Side-chain choices in a minibinder against a Bacillaceae isoprenoid biosynthesis enzyme

A helical surface that mixes hydrophobic and charged side chains poses a double problem: a binder must fit its nonpolar parts while accommodating groups that are costly to remove from water. The target here, a class 1 isoprenoid biosynthesis enzyme from Bacillaceae, presented such a surface to a 66-residue, three-helix minibinder. All structures and binding effects were predicted by computation, and none was measured.

Target sequence: MAIIRTEESARNYLRQFLHNYLSSSGLNPEMQYFTIKLLHGKGKIYNEAESHFNWGEFSFYIGQLIGYEKNLAHQIGIAAGVELLVLASDIIDDLADGDYKGDIHKILGQSKALILANALLTESVSLLLTYSSVPPGKQLLNVINNLRNACNGQWSDLSFIIGETIPTEEDYFKLIDQKSVSFVRLIFGLYQADQDPILEELATYIGFSGQLQNDVKDILSDESNDLIYKKATLPLIKAIEYSVEKDQGWLLRKIKKLDPDLANQKLLDEIRSYIRSTGAIDYCLVLAKLYNNRAKQILTQNFPFKREYVEIIVNQLD

Starting binder sequence: MPSKQELFDLLLDIIDEVQDGESDDPDLKILLQKVMEQAGIKDPDGRVTEEQALDWFNKFFARFRR

A model of the two together, with the target as the first chain:
């Protein structure tokens, strides 16, 4: 298998690599077991129901598009490092958000989850440094700088809630630039030694579009975590702005009644129906589409001789 | 940050894409339904004019962008 030409092939190689890596790693057997178990979660490499690329697969195809390294095993090794990095980050995010209804708390408890996340971060960095053709010093700086920015974003995100003050749209984009775009920048940096302004713009647009789409989907879900925990996502920010201007702050008063410990589906449905009536959802969808189109345009214009990989990546941006 | 004109031009493109059957996105189909409902278009094959899209844009969308 000298060349991977399909999404299914990359996924199978990545699954095999991760299984072999973890079984031969220095992690104790219980940690190996729970890592594999958690890799069956939503959006992870072993999830049988997942049709979209996980972060490891995304990283692999970015590497095919822009990477210096042509060795297939090296590209899979980097992708495995990304998959473990995202898992470590997801464990930390669940713990930091205080969402005790998440699968990670149920599986491990808080203390073991913290230790596992720290161990997986270490394993991920080891893989990224081992398999990258980017000079080790530059690769270490890429990982450190982008992880620091992601941590700064996650720290700020914990306080980015609907309270006495309402964050602005500008505040939201500054937050998601640190929180979310930093991971896309990290992935791009795995495959090139020097900064490229075109790839910087691409990472920004991919990150902005992806986060906006996720935030819209959460608000529209029956059991929205963002609504329950009053997170200041763009749909909610814009709907509150509308309500202050047009309905004497009706929405904010309703949001203040939400209690994560007391199920109230009628209140959630009422809030969601109001948000839809303001046009805030439609605004966010059009904005996400704009950033998505900008990302697709950069990919199409800057990689004319890599159309197969451009098409694969573009299809995953939808 | 995108301008009002850029967002309106994109709204027109989205409406055309959904009406031409080039998009299967259920959320964009809902967006189109809202525009058609405000415009009074009851024919499912009816086309949204640029003037009708602009009216919807100004009423529900442009206020988010000053």
């Amino acid at each position: 298998m000298a060349i991977i030409r399909t999404e299914e092939s990359a996924r199978n190689y990545l699954r095999q690599f991760l299984h072999n890596y973890l079984s031969s790693s220095g992690l104790n057997p219980e940690m190996q077991y729970f890592t594999i178990k958690l890799l069956h979660g939503k959006g992870k490499i072993y999830n049988e129901a997942e049709s979209h690329f996980n972060w490891g697969e995304f990283s692999f195809y970015i590497g095919q598009l822009i990477g210096y390294e042509k060795n297939l095993a090296h590209q899979i090794g980097i992708a495995a490092g990304v998959e473990l990095l995202v898992l470590a980050s997801d464990i930390i995010d669940d713990l930091a958000d205080g969402d005790y209804k998440g699968d990670i708390h149920k599986i491990l408890g808080q203390s073991k989850a913290l230790i596992l996340a720290n161990a997986l971060l270490t394993e991920s960095v080891s893989l990224l440094l081992t398999y990258s053709s980017v000079p080790p010093g530059k690769q270490l700086l890429n990982v450190i700088n982008n992880l620091r920015n992601a941590c700064n974003g996650q720290w700020s995100d914990l306080s980015f809630i609907i309270g006495e003050t309402i964050p602005t749209e500008e505040d939201y984009f500054k937050l998601i630039d640190q929180k979310s775009v930093s991971f896309v920048r990290l992935i791009f940096g795995l495959y090139q030694a020097d900064q490229d302004p075109i790839l910087e713009e691409l990472a920004t647009y991919i990150g902005f579009s992806g986060q906006l789409q996720n935030d819209v989907k959460d608000i529209l879900s029956d059991e929205s975590n963002d609504l329950i925990y009053k997170k200041a996502t763009l749909p909610l920010i814009k709907a509150i702005e509308y309500s202050v201007e047009k309905d004497q702050g009706w929405l904010l008063r309703k949001i203040k009644k939400l209690d994560p410990d007391l199920a109230n589906q009628k209140l959630l449905d009422e809030i969601r129906s109001y948000i839809r009536s303001t046009g805030a959802i439609d605004y966010c969808l059009v904005l996400a589409k704009l950033y998505n189109n900008r990302a697709k345009q950069i990919l199409t214009q800057n990689f004319p001789f890599k159309r197969e990989y451009v098409e694969i990546i573009v299809n995953q941006l939808d | 940050m995108p301008s009002k004109q850029e967002l309106f031009d994109l709204l027109l493109d989205i409406i055309d894409e959904v009406q031409d059957g080039e998009s299967d996105d259920p959320d964009l189909k809902i967006l189109l339904q809202k525009v058609m409902e405000q415009a009074g278009i009851k024919d499912p094959d009816g086309r949204v004019t640029e003037e009708q899209a602009l009216d919807w844009f100004n009423k529900f969308f442009a206020r988010f962008r000053r």

Every mutation was in the binder, and each mutant was compared with its parent, the best design up to that point.

L31R, in helix 2, was predicted to bind far more weakly. L31 had rested against target D282, so arginine might have seemed a natural salt-bridge partner, but the mutant could not be placed reliably on the target. A long, charged side chain may have been hard to accommodate here. The starting design remained the parent.

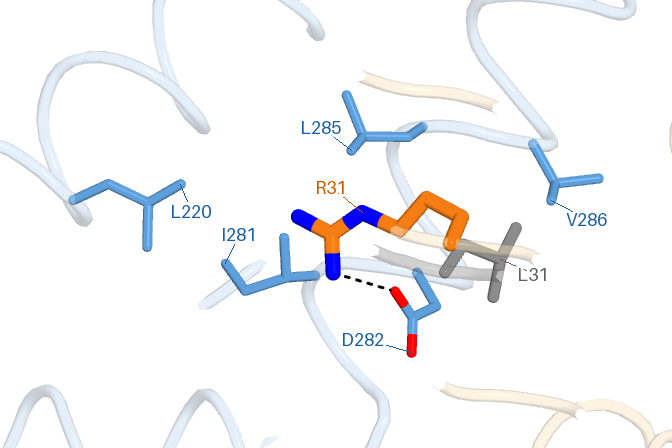
L31R is shown near target D282, L285 and V286, with the old side chain gray, the new one orange and target residues blue. Dashes in these pictures mark polar contacts in a single prediction; some don't hold up in repeat predictions, and the text doesn't count them.

With R63V, in helix 3, the modelled interface improved greatly. R63 had lain against target Y242 but held its positive charge near target K246. Valine instead touched target E245, and binder F60 gained contacts with target Y242 and T278. Relief of charge repulsion was a likely cause, perhaps helped by the neighbouring packing. This mutant became the parent.

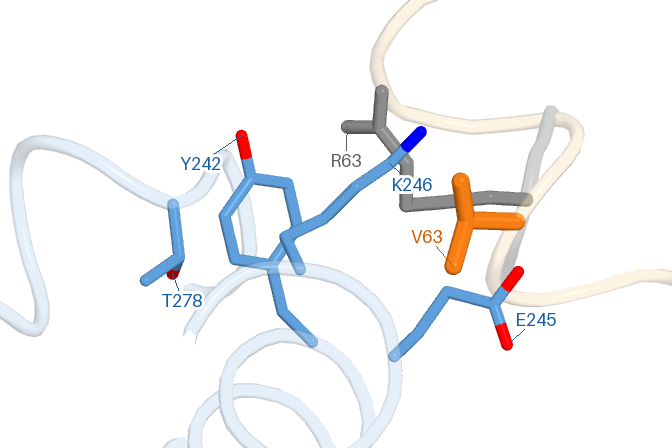
R63V is shown with target Y242, E245, K246 and T278.

E6M, in helix 1, weakened predicted binding and was set aside. E6 had formed a salt bridge with target R294, which the uncharged methionine only grazed. Binder P2 also lost contact with target Y291, and the backbone hydrogen bond from binder F64 to target K238 disappeared. The charge pair probably helped secure this end of the helix.

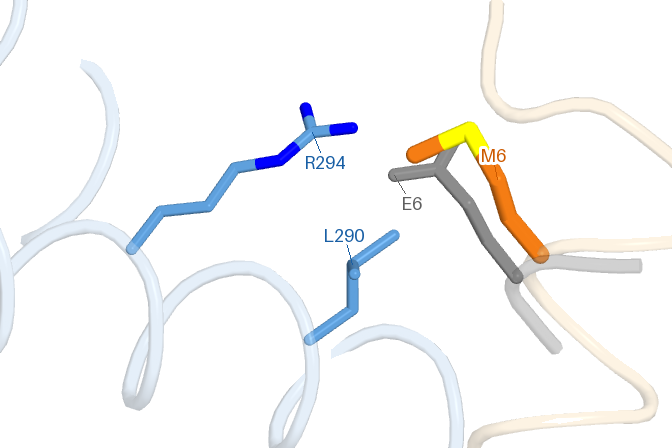
E6M is shown with target L290 and R294.

R65L, in the C-terminal loop, left predicted binding about the same. Arginine's hydrogen bond to target Y283 gave way to leucine packing against that residue. Binder E6 gained contact with target L290, while binder P2 lost target Y291. These exchanges may have cancelled out, and the parent was retained.

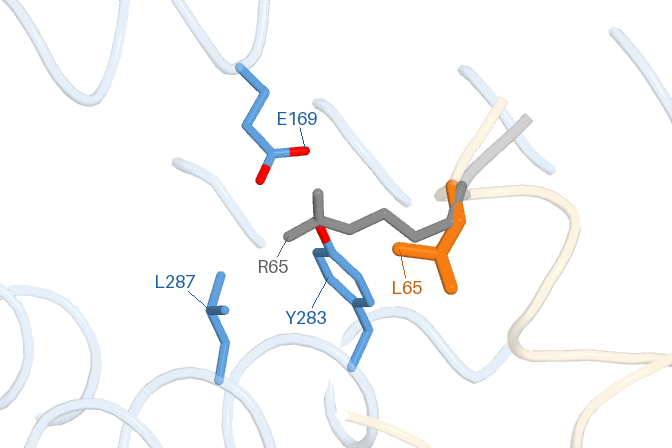
R65L is shown with target E169, Y283 and L287.

E17Y, in helix 1, made the modelled interface deteriorate sharply. Glutamate had formed a salt bridge with target K289, whereas tyrosine found no lasting contact. A neutral aromatic ring apparently could not replace a carboxylate facing lysine, and E17 stayed.

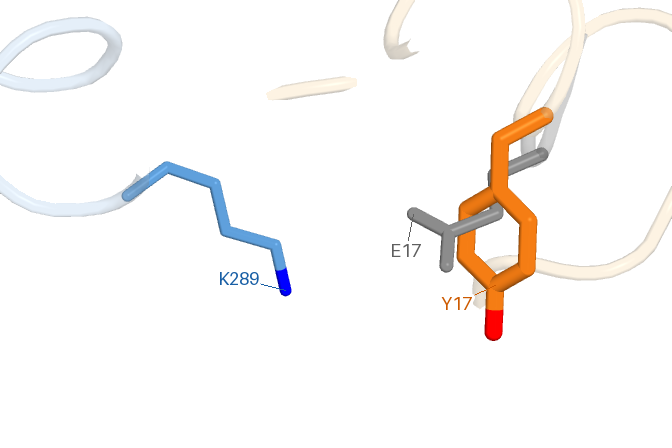
E17Y is shown with target K289.

The L31V mutant was predicted to bind much more weakly and was dropped. Valine still touched target D282, as leucine had, but binder F61 lost its contact with that residue, while binder M1 gained one with target E169. These shifts hardly explained so large an effect. Together with L31R, the result suggested that both leucine's shape and its nonpolar character mattered.

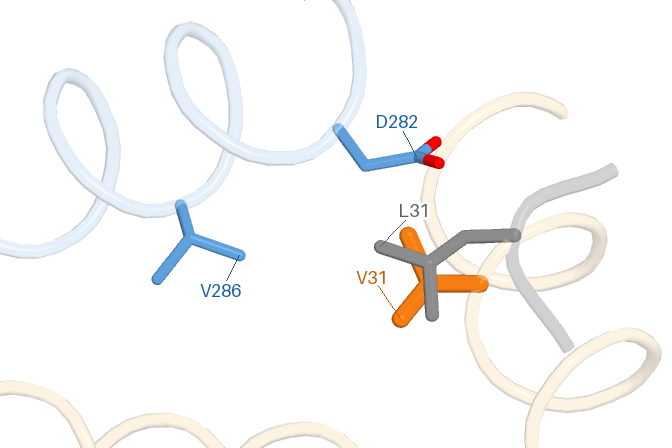
L31V is shown with target D282 and V286.

L7W, in helix 1, caused a large loss in predicted binding. Leucine had only brushed target Y283, V286, L287 and L290. Tryptophan settled against Y283 and V286, but binder F61 lost target D282 and V286, and binder P2 lost target Y291. The bulky ring may have won its contacts by displacing its neighbours, and it was not kept.

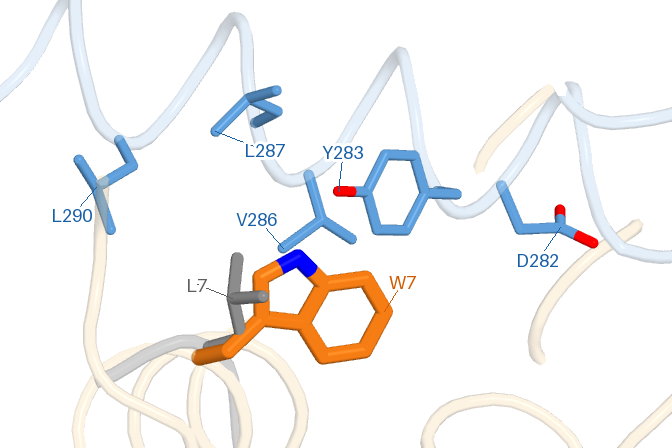
L7W is shown with target D282, Y283, V286, L287 and L290.

With L7F, the modelled interface also deteriorated, though less severely. Phenylalanine made fuller contact than leucine with target Y283, V286 and L287. However, binder P2 lost target Y291, binder F60 lost target T278, and binder F64 lost its backbone hydrogen bond. Both aromatic replacements thus seemed to gain local packing at the expense of the wider fit, and L7 remained.

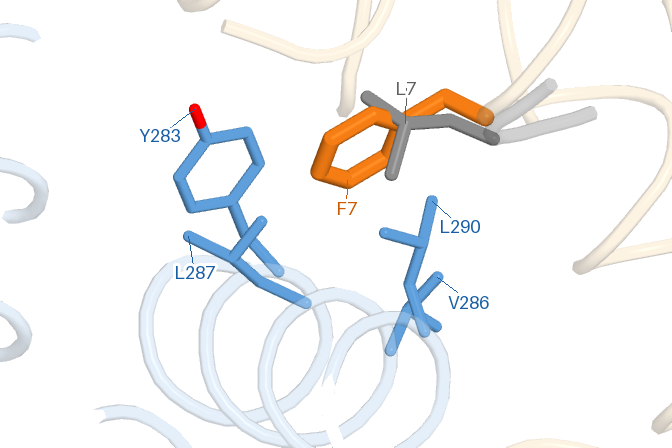
L7F is shown with target Y283, V286, L287 and L290.

F60D, in helix 3, was predicted to bind more weakly. The phenyl ring had covered target Y242, T278 and G279, while aspartate scarcely reached T278. New contacts from binder M1 to target E169 and binder V63 to target Y242 did not compensate. A short, charged side chain was probably a poor substitute for a broad nonpolar one, and F60 was retained.

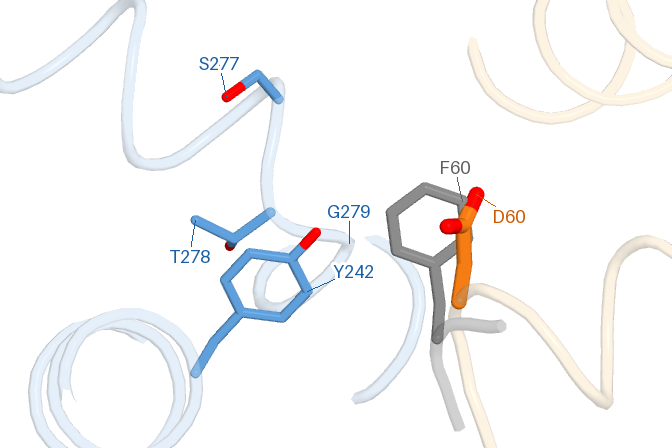
F60D is shown with target Y242, T278 and G279.

Next door, F61W lowered predicted affinity. Phenylalanine had sat against target D282, Y283 and V286, but tryptophan held no stable target contact, although binder L7 and V63 each gained packing. The larger ring presumably did not fit the same space, so the parent stood.

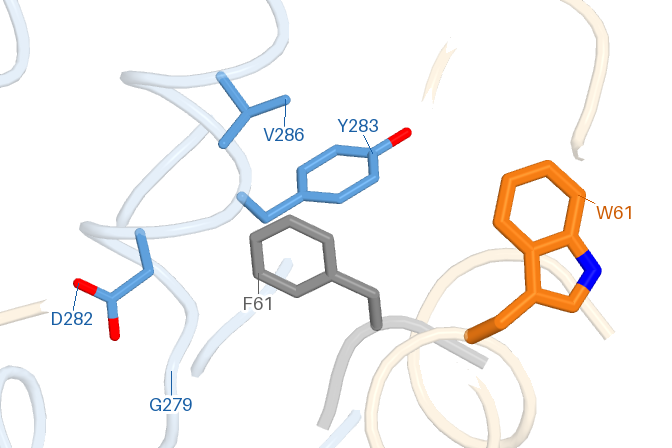
F61W is shown with target D282, Y283 and V286.

L10A, in helix 1, was predicted to bind more tightly. Leucine had contacted target V286, K289 and L290, and alanine kept the latter two. Binder L11 now reached V286, and binder E6 and L7 met L290, although contacts of binder P2, D27 and F60 with target L287, L285 and Y242, respectively, were lost. Alanine, small and favourable in helices, may have let helix 1 settle more comfortably against the target. The new parent carried L10A/R63V.

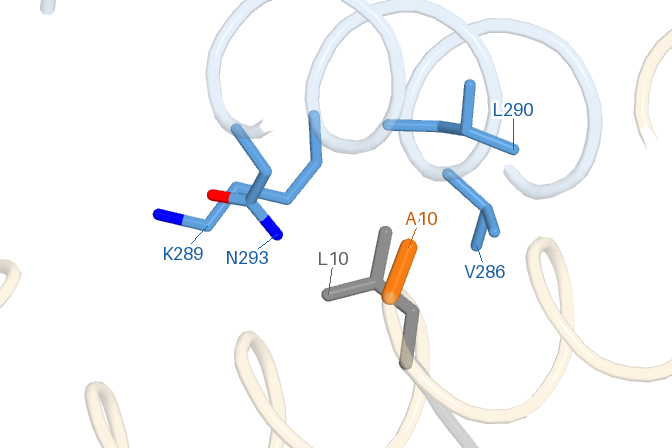
L10A is shown with target V286, K289, L290 and N293.

I30E, in helix 2, made no appreciable difference to predicted binding. Isoleucine had only skimmed target R276. Glutamate formed a salt bridge with it, but binder D27 lost its own bridge to the same arginine. One charge pair apparently just replaced another, and the mutation was not carried forward.

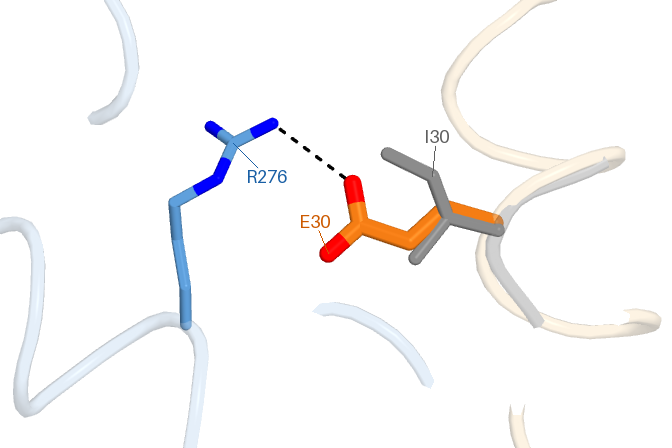
I30E is shown with target R276.

With D27N, also in helix 2, predicted binding was essentially unchanged. The salt bridge to target R276 became a hydrogen bond, suggesting that a neutral polar partner served about as well as a charged one here. The parent kept D27.

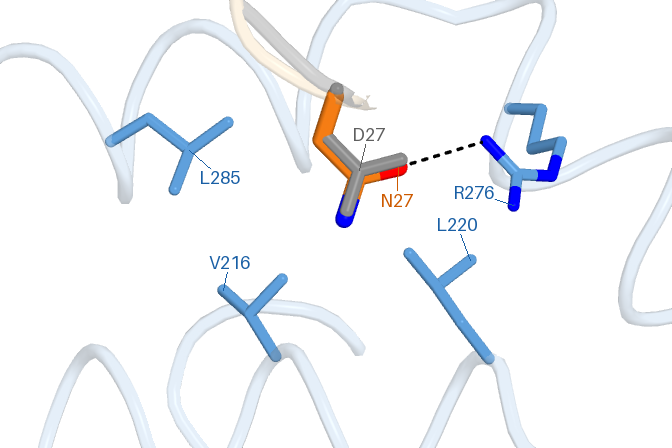
D27N is shown with target R276 and L285.

R65L, now made in the L10A/R63V parent, was again about neutral for predicted binding and was not adopted. Arginine had leaned against target Y283 in this background, whereas leucine made only glancing contact. In both parents, the choice between these side chains seemed to matter little.

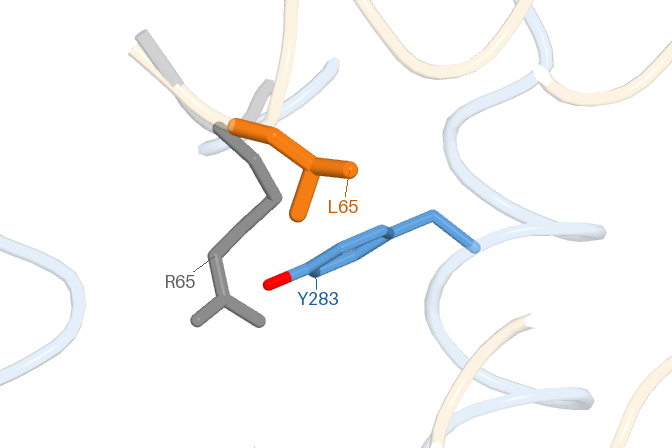
R65L is shown with target Y283.

The best design overall was L10A/R63V, which had a confidently modelled interface and was predicted to bind far more tightly than the starting binder.

Its sequence: MPSKQELFDALLDIIDEVQDGESDDPDLKILLQKVMEQAGIKDPDGRVTEEQALDWFNKFFAVFRR

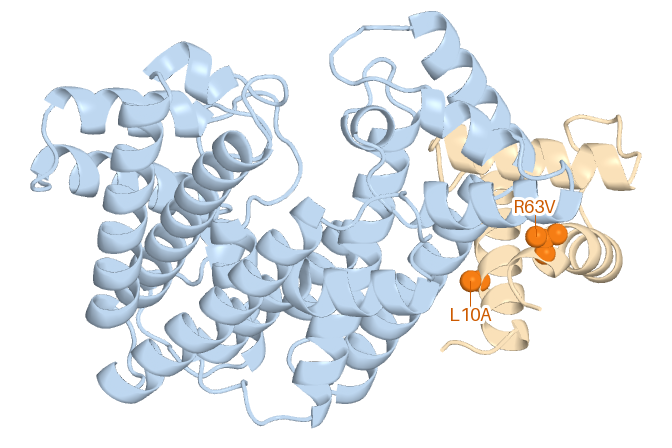
The whole final complex is shown with the target pale blue, the binder pale orange and the side chains changed by L10A/R63V as orange spheres.

For this target, the predictions favoured a closely fitted nonpolar core with well-placed charges around it. Binder L7, A10, L11 and I14 lined the target surface formed by V286, L287, K289 and L290. Binder F61 and F64 met target Y283, with F64 also reaching target K238 and Y242, while binder L31, K34 and W56 surrounded target D282. Several of these positions were never varied, so their importance was inferred from contacts alone.

Among the side chains compared, the predictions favoured leucine at binder positions 7 and 31, phenylalanine at 60 and 61, a small residue at 10 and uncharged valine at 63. They also favoured glutamate at 6 and 17, opposite target R294 and K289, while binder positions 27, 30 and 65 tolerated the mutations tried. They argued against placing positive charge near target K246, removing either helix 1 salt bridge, or adding bulky rings where the existing side chains already fitted.